Edits to an antibody Fv against KhpA

The starting design is an antibody Fv modelled against the bacterial RNA-binding protein KhpA. Its heavy-chain loops lie across the target's strands and adjoining loops, while light-chain CDR-L1 reaches the helices. Every structure and outcome here comes from prediction, with nothing measured.

Target: MHEDQQFLETLVKALVDHPEVVKTNRTVDEMGVLLTLDVHAEDMGKIIGRSGNTAKAIRTLLRVVGMKHDARVNLKINEPEGGRVSRDMEASMEPNGNDVPNEPKSLDQAIDDLKI

Starting design: VH: QVQLVQSGAEVKKPGASVKVSCKGSGYTFTDHWMHWVRQAPGQRLEWIGEILPGSGYIKYNQKFKGRVTLTVDISASTAYMELSSLRSEDTAVYYCARLPAAMVIDIWGQGTLVTVSS VL: DVVMTQSPLSLPVTPGEPASISCRSSQSLDASFQENPLNWYLQKPGQSPQLLIYGTSNRFSGVPDRFSGSGSGTDFTLKISRVEAEDVGVYYCMQNGYSPNTFGQGTKVEIK

Folding the sequences together gives this model.
């Protein structure tokens, strides 16, 4: 696994509540490297952050990693399927009946206050 | 050199299905997301979904959930969009378009007119 | 869905004069899933859309420097400093920061 992709996976898995479903894909063309990121829907707020500041920080770090190899690294954050939950996914995602309190309202401030 | 060439126009009856093909050339097919967009007469462009060939990644606009299927044939460098249970409001020009690493759609196919009429 | 609203919807212009097209999103694009997710396309009569501006202000390869883009948050603008006859067509803004990707209604630019 390439250093940029491994770095992204390691970083994101440390930030989220559902690291087991974090998935990345890497493609390369004449315009650079594209890393594609999937996370659990409940973790999207943690990845984006208040005013997008967490995502901006992640992209900044990836840019630095890319510069070590003279490559531009771009990040595509895939939005989870909105509202749709398959029967199989319902059985695996919420075994105790739709207890989804994990909204990231309380962590909004540390990243946003940096305003980088 | 980069080209997306789509299948020809189709006329369908309500309730039928249509499968539009999009052959890519001049680039590595598995390195680029393929997007699908349609434009009904006099209407704005409408995003249908995206697929990354060979990866299993697919995402659909929820408006089309259950009626659209995106597939690829990697050996033929061809993407397909199938729309089922057609209605008259599905009459539109359907476009394929690719996404480079810069994350903005840069190349579009020529469009495929699908007419749904009884 | 994020609604993109363009103004004006019809823009008759005299060649050599400037033109300006506004695009407003129903929510801020600053915190979206993608960086700088506001893009501009031109669809000339009988053609597929072609990319003009990406990431709010970056001209795509081969696009003349008379085209410029600006804006942030919910308010974005495409400007043509000196309209030429070849600039006729329908201009669309598009956001790719929130799924589904959404386009504006289009602004038809035509020579009067």

Numbering is sequential along each chain. Heavy-chain E50 forms a salt bridge with target K76, which is flanked by heavy-chain W33, L99 and M103. The backbone of heavy-chain A101 hydrogen-bonds to target D29 and N74, and light-chain F33 rests against target M44, I48 and E79.

What happens with heavy-chain L52→I and S55→G plus light-chain D30→N and E35→D?

Result: The variant scores far below the start. Light-chain E35 originally lies against target R59 and pairs with R63, while the other three residues only graze the target. A shorter acid might reach less well, but without a reliable model of this complex no single edit can be blamed.

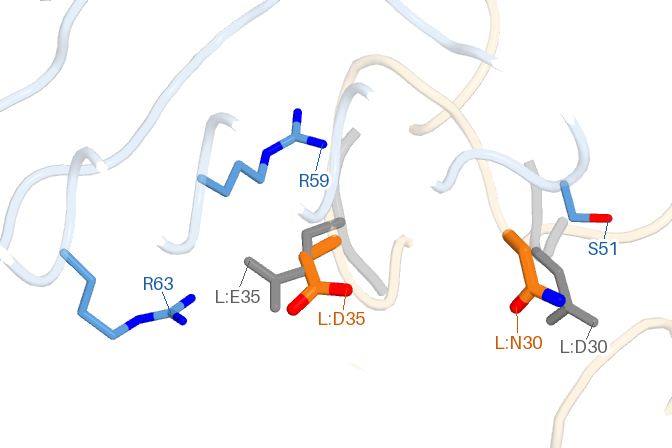
Light-chain E35→D and D30→N on the earlier pose, with old side chains gray, new ones orange and target S51, R59 and R63 blue. Only one of the repeated predictions is pictured each time, with dashes for its possible hydrogen bonds; only those that persist from model to model count as bonds in the text.

How do heavy-chain I58→V and A101→V fare with light-chain A31→W and S32→Y?

Result: This step scores far below the start, and its placement is uncertain. Heavy-chain A101 fits against target G32 and V33, and light-chain A31 against target S51, so larger side chains may crowd either spot. The other two positions have little contact to lose.

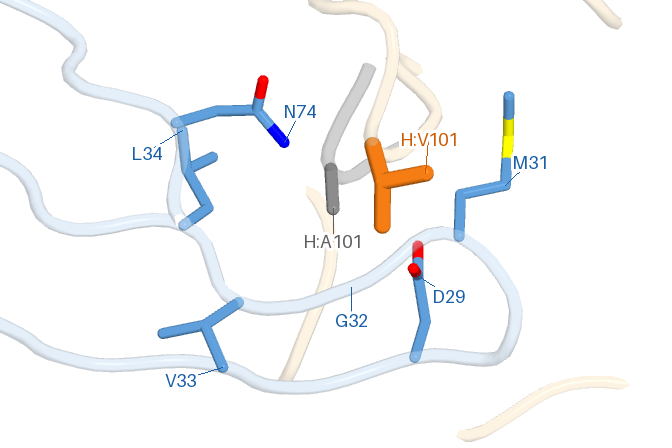
Heavy-chain A101→V on the earlier pose, near target D29, G32, V33 and N74.

What follows from heavy-chain Y57→F, P100→A and M103→Q with light-chain E35→M?

Result: Together they score above the start, and all four carry forward. Heavy-chain F57 stays against target D38 without the tyrosine's hydrogen bond. Heavy-chain A100 only brushes target M31, and heavy-chain Q103 keeps just target K76 from the methionine's broader patch. Light-chain M35 leaves target R59 and R63 for N74.

Elsewhere, heavy-chain H32 meets target T27, heavy-chain W33 hydrogen-bonds to target T36, and heavy-chain R98 pairs with target D29, while light-chain A31 leaves target S51. These gains may outweigh the losses, though the edits cannot be judged separately.

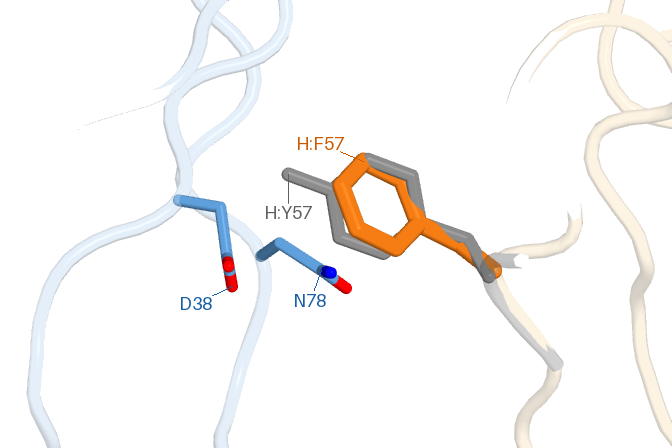
Heavy-chain Y57→F near target D38 and N78, with the old binder laid onto the new pose.

Where do heavy-chain L52→H and light-chain F60→Y land?

Result: They score about level with the best design so far and are not kept. The histidine preserves the leucine's contact with target N25 and bonds to the R26 backbone, but the tyrosine loses the phenylalanine's contact with target M31. The pose shifts, adding other hydrogen bonds while breaking the bridge from heavy-chain E50 to target K76. Gains and losses plausibly cancel.

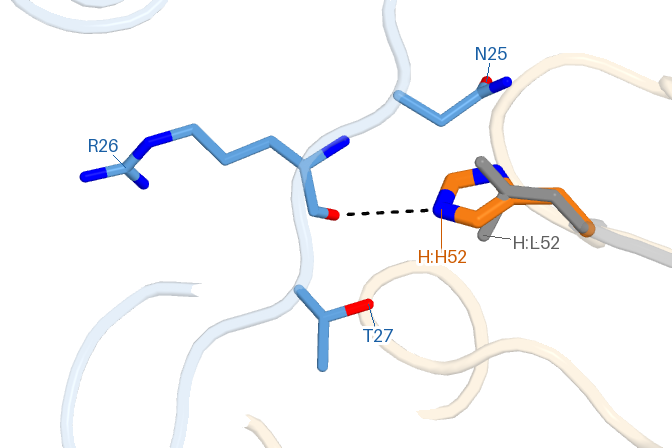
Heavy-chain L52→H near target N25, R26 and T27, shown in the new pose.

What does heavy-chain A102→S do alone?

Result: Serine scores below the best design so far, so alanine stays. Both sit against target M31. A hydroxyl beside that nonpolar side chain may give up water without gaining a bonding partner.

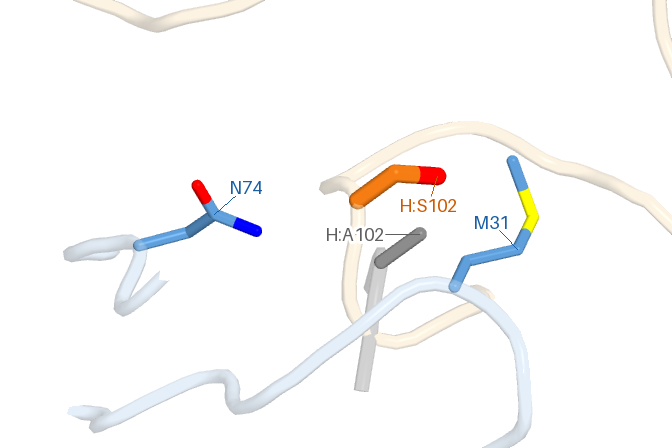
Heavy-chain A102→S beside target M31 and N74.

What about heavy-chain H32→Y, F57→Y and A101→S with light-chain S99→A?

Result: The set scores far below the best design so far and gives no dependable pose. Beforehand, heavy-chain H32 touches target T27 and D29, heavy-chain F57 touches target D38, and light-chain S99 is marginal. Heavy-chain A101 is again enlarged, which is consistent with a tight fit by target G32 but does not prove one.

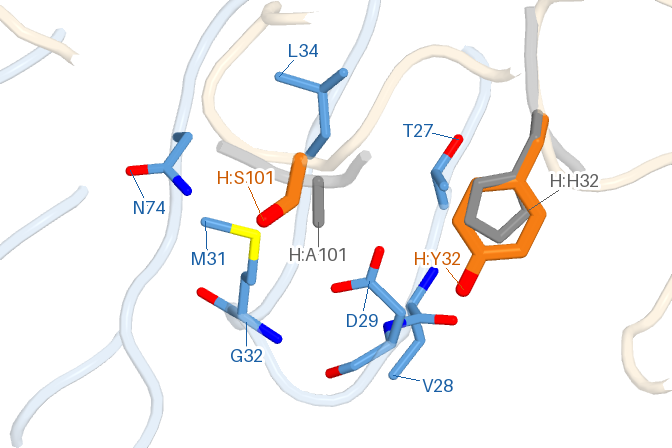
Heavy-chain A101→S and H32→Y on the earlier pose, near target T27, D29, G32 and N74.

How does heavy-chain L52→E with light-chain D30→L compare?

Result: It scores far below the best design so far. Heavy-chain L52 rests on target N25, whereas light-chain D30 has no consistent partner. Placing a charge at the leucine's site may be costly, but the new complex is too uncertain to confirm this.

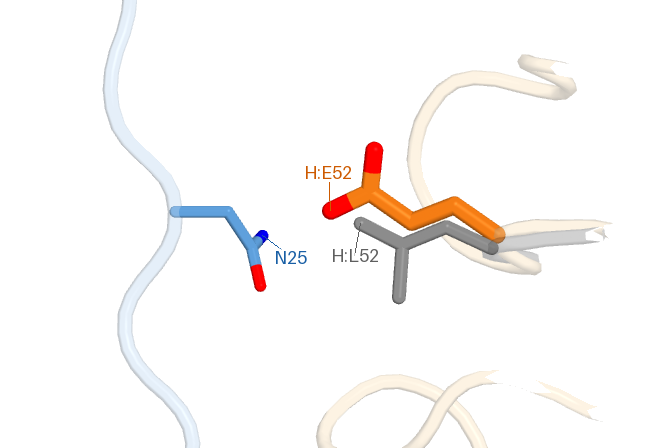
Heavy-chain L52→E on the earlier pose, beside target N25.

What comes of heavy-chain L52→N with light-chain M35→D?

Result: The pair scores below the best design so far. The aspartate trades contact with target N74 for a salt bridge to R63, and the asparagine loses hold of target N25. As the pose moves, the earlier heavy-chain gains at target T27, T36 and D29 disappear. The new bridge apparently does not make up for them.

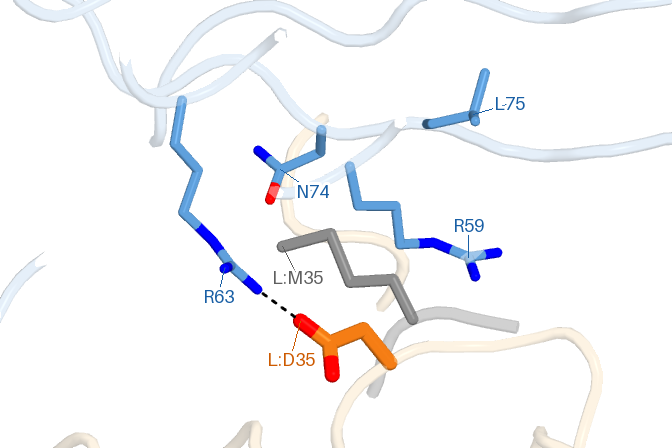
Light-chain M35→D among target R59, R63, N74 and L75.

What is the effect of heavy-chain K59→Y?

Result: It scores roughly even with the best design so far, and lysine remains. Where the lysine skims target E79 and P80, the tyrosine lies against N78 and E79 and hydrogen-bonds to both. However, the shifted pose loses heavy-chain contacts with target T27, D29 and M31, which may offset the gain.

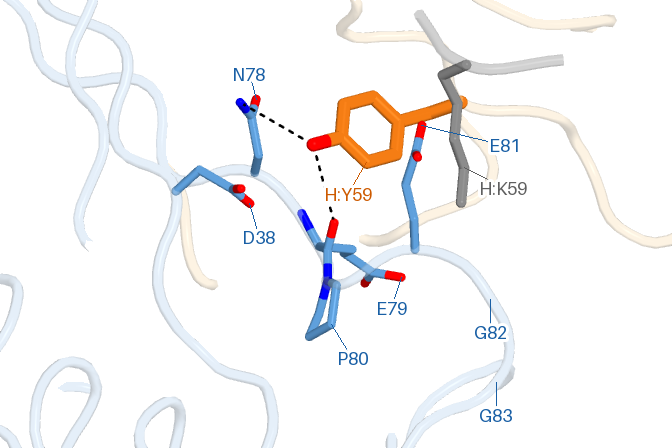
Heavy-chain K59→Y near target N78, E79 and P80.

How do heavy-chain E50→M and L52→I perform?

Result: They score far below the best design so far, with no trustworthy pose. Methionine cannot replace the glutamate's salt bridge to target K76, a likely cost. Isoleucine also branches differently from leucine beside target N25, and it appears in the first step too, so either edit could matter.

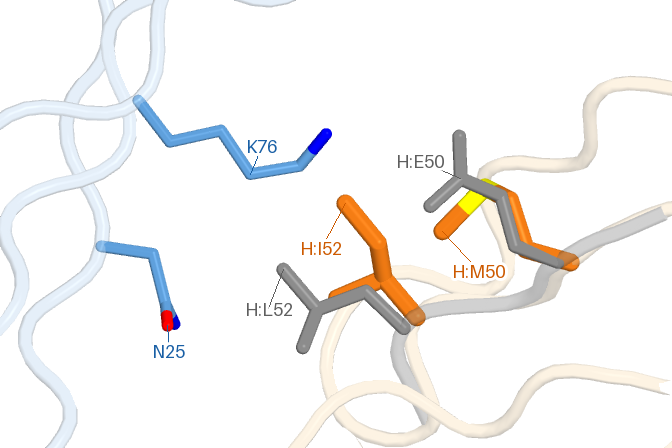
Heavy-chain E50→M and L52→I on the earlier pose, with target N25 and K76.

What happens with heavy-chain R98→Y and L99→W?

Result: This step scores far below the best design so far. It removes the charge that pairs with target D29 and puts a bulky ring where leucine meets target K76. Lost attraction and crowding are both plausible, though the variant cannot be placed reliably.

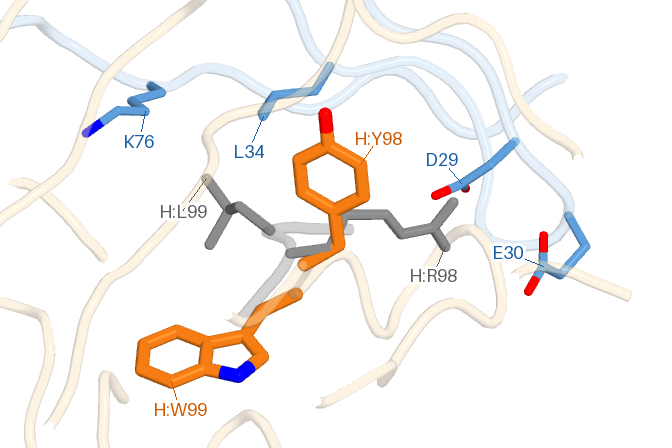
Heavy-chain L99→W and R98→Y on the earlier pose, near target D29, E30, L34 and K76.

Where does heavy-chain W33→D land?

Result: Aspartate scores above the best design so far and is kept. The tryptophan's contacts with target T36, K76 and N78 give way to a salt bridge with K76, suggesting that this lysine suits a second acidic partner. The pose also adjusts: the backbone of heavy-chain D31 bonds to target N25, heavy-chain L52 reaches target T36, and heavy-chain F57 moves from target D38 to N78.

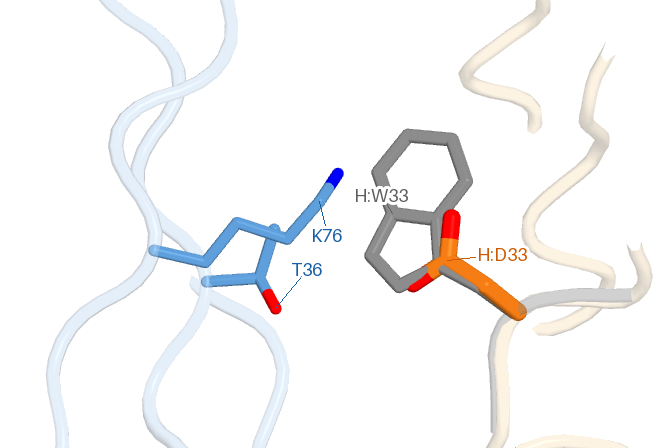
Heavy-chain W33→D near target T36 and K76, shown in the new pose.

What follows from heavy-chain F57→Y with light-chain F33→I?

Result: The pair scores above the best design so far, and both carry forward. The tyrosine stays against target N78 and adds a hydrogen bond to the E79 backbone, so the restored hydroxyl finds different surroundings from those at the start. The isoleucine keeps target I48, I77 and the backbone bond to R59, exchanging E79 for the nonpolar A55. Either change could help.

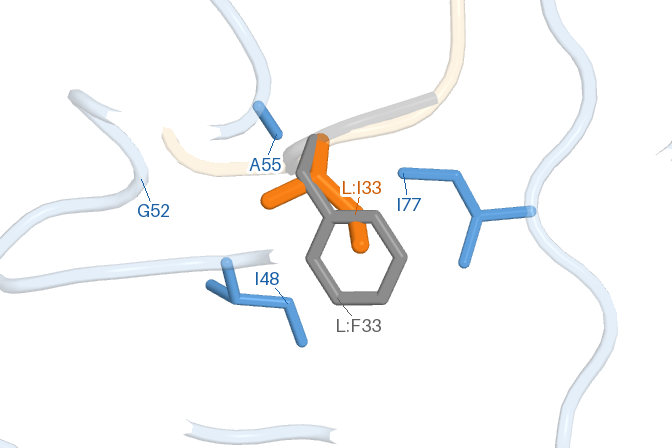
Light-chain F33→I near target I48, A55 and I77, shown in the new pose.

How do heavy-chain G54→N and Q103→N fare?

Result: Scoring above the best design so far, both are kept. Heavy-chain N54 hydrogen-bonds to target N25, where glycine has no lasting contact, and the shorter heavy-chain N103 still meets target K76. Elsewhere, the backbone of heavy-chain Y60 bonds to target E81, light-chain Q34 reaches target K76, and light-chain M35 moves from target N74 to R59. The bond to target N25 is a plausible contributor, but neither edit is tested alone.

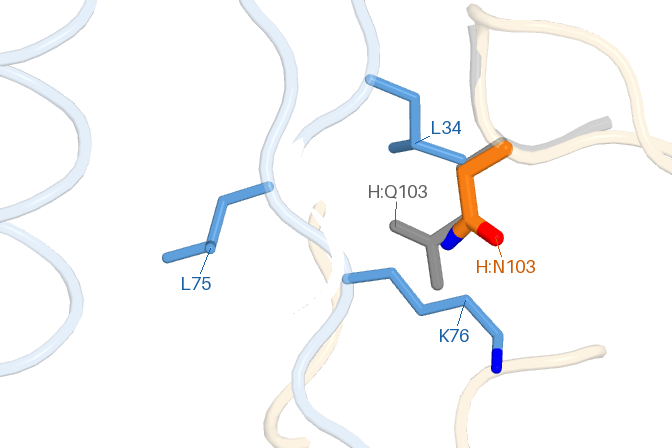
Heavy-chain Q103→N beside target L34, L75 and K76.

This last variant is the best overall, scoring far above the start with a confidently predicted interface. It carries heavy-chain W33→D, G54→N, P100→A and M103→N, and light-chain F33→I and E35→M.

Final design: VH: QVQLVQSGAEVKKPGASVKVSCKGSGYTFTDHDMHWVRQAPGQRLEWIGEILPNSGYIKYNQKFKGRVTLTVDISASTAYMELSSLRSEDTAVYYCARLAAANVIDIWGQGTLVTVSS VL: DVVMTQSPLSLPVTPGEPASISCRSSQSLDASIQMNPLNWYLQKPGQSPQLLIYGTSNRFSGVPDRFSGSGSGTDFTLKISRVEAEDVGVYYCMQNGYSPNTFGQGTKVEIK

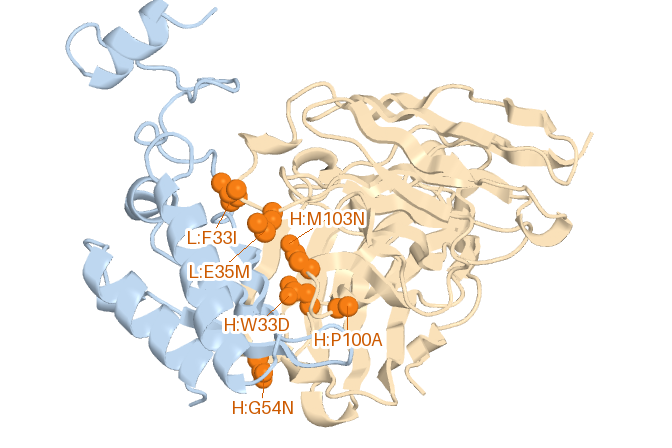
The final complex, with the target pale blue, the binder pale orange and side chains that differ from the start as orange spheres.

The predictions favor surrounding target K76 with acids at heavy-chain 33 and 50, flanked by moderately sized heavy-chain L99 and N103. Along target D29 to G32, they favor a positive heavy-chain R98 and small alanines at heavy-chain 101 and 102. Target N25 suits heavy-chain L52 beside a hydrogen-bonding residue at 54, and target N78 and E79 suit a tyrosine at heavy-chain 57. Near the helices, the favored design has nonpolar light-chain I33 and M35.

They disfavor serine at heavy-chain 102. Less certainly, because the edits come in groups, they argue against enlarging heavy-chain 99 or 101, removing the charge at heavy-chain 50 or 98, and placing isoleucine, glutamate or asparagine at heavy-chain 52 or aspartate at light-chain 35.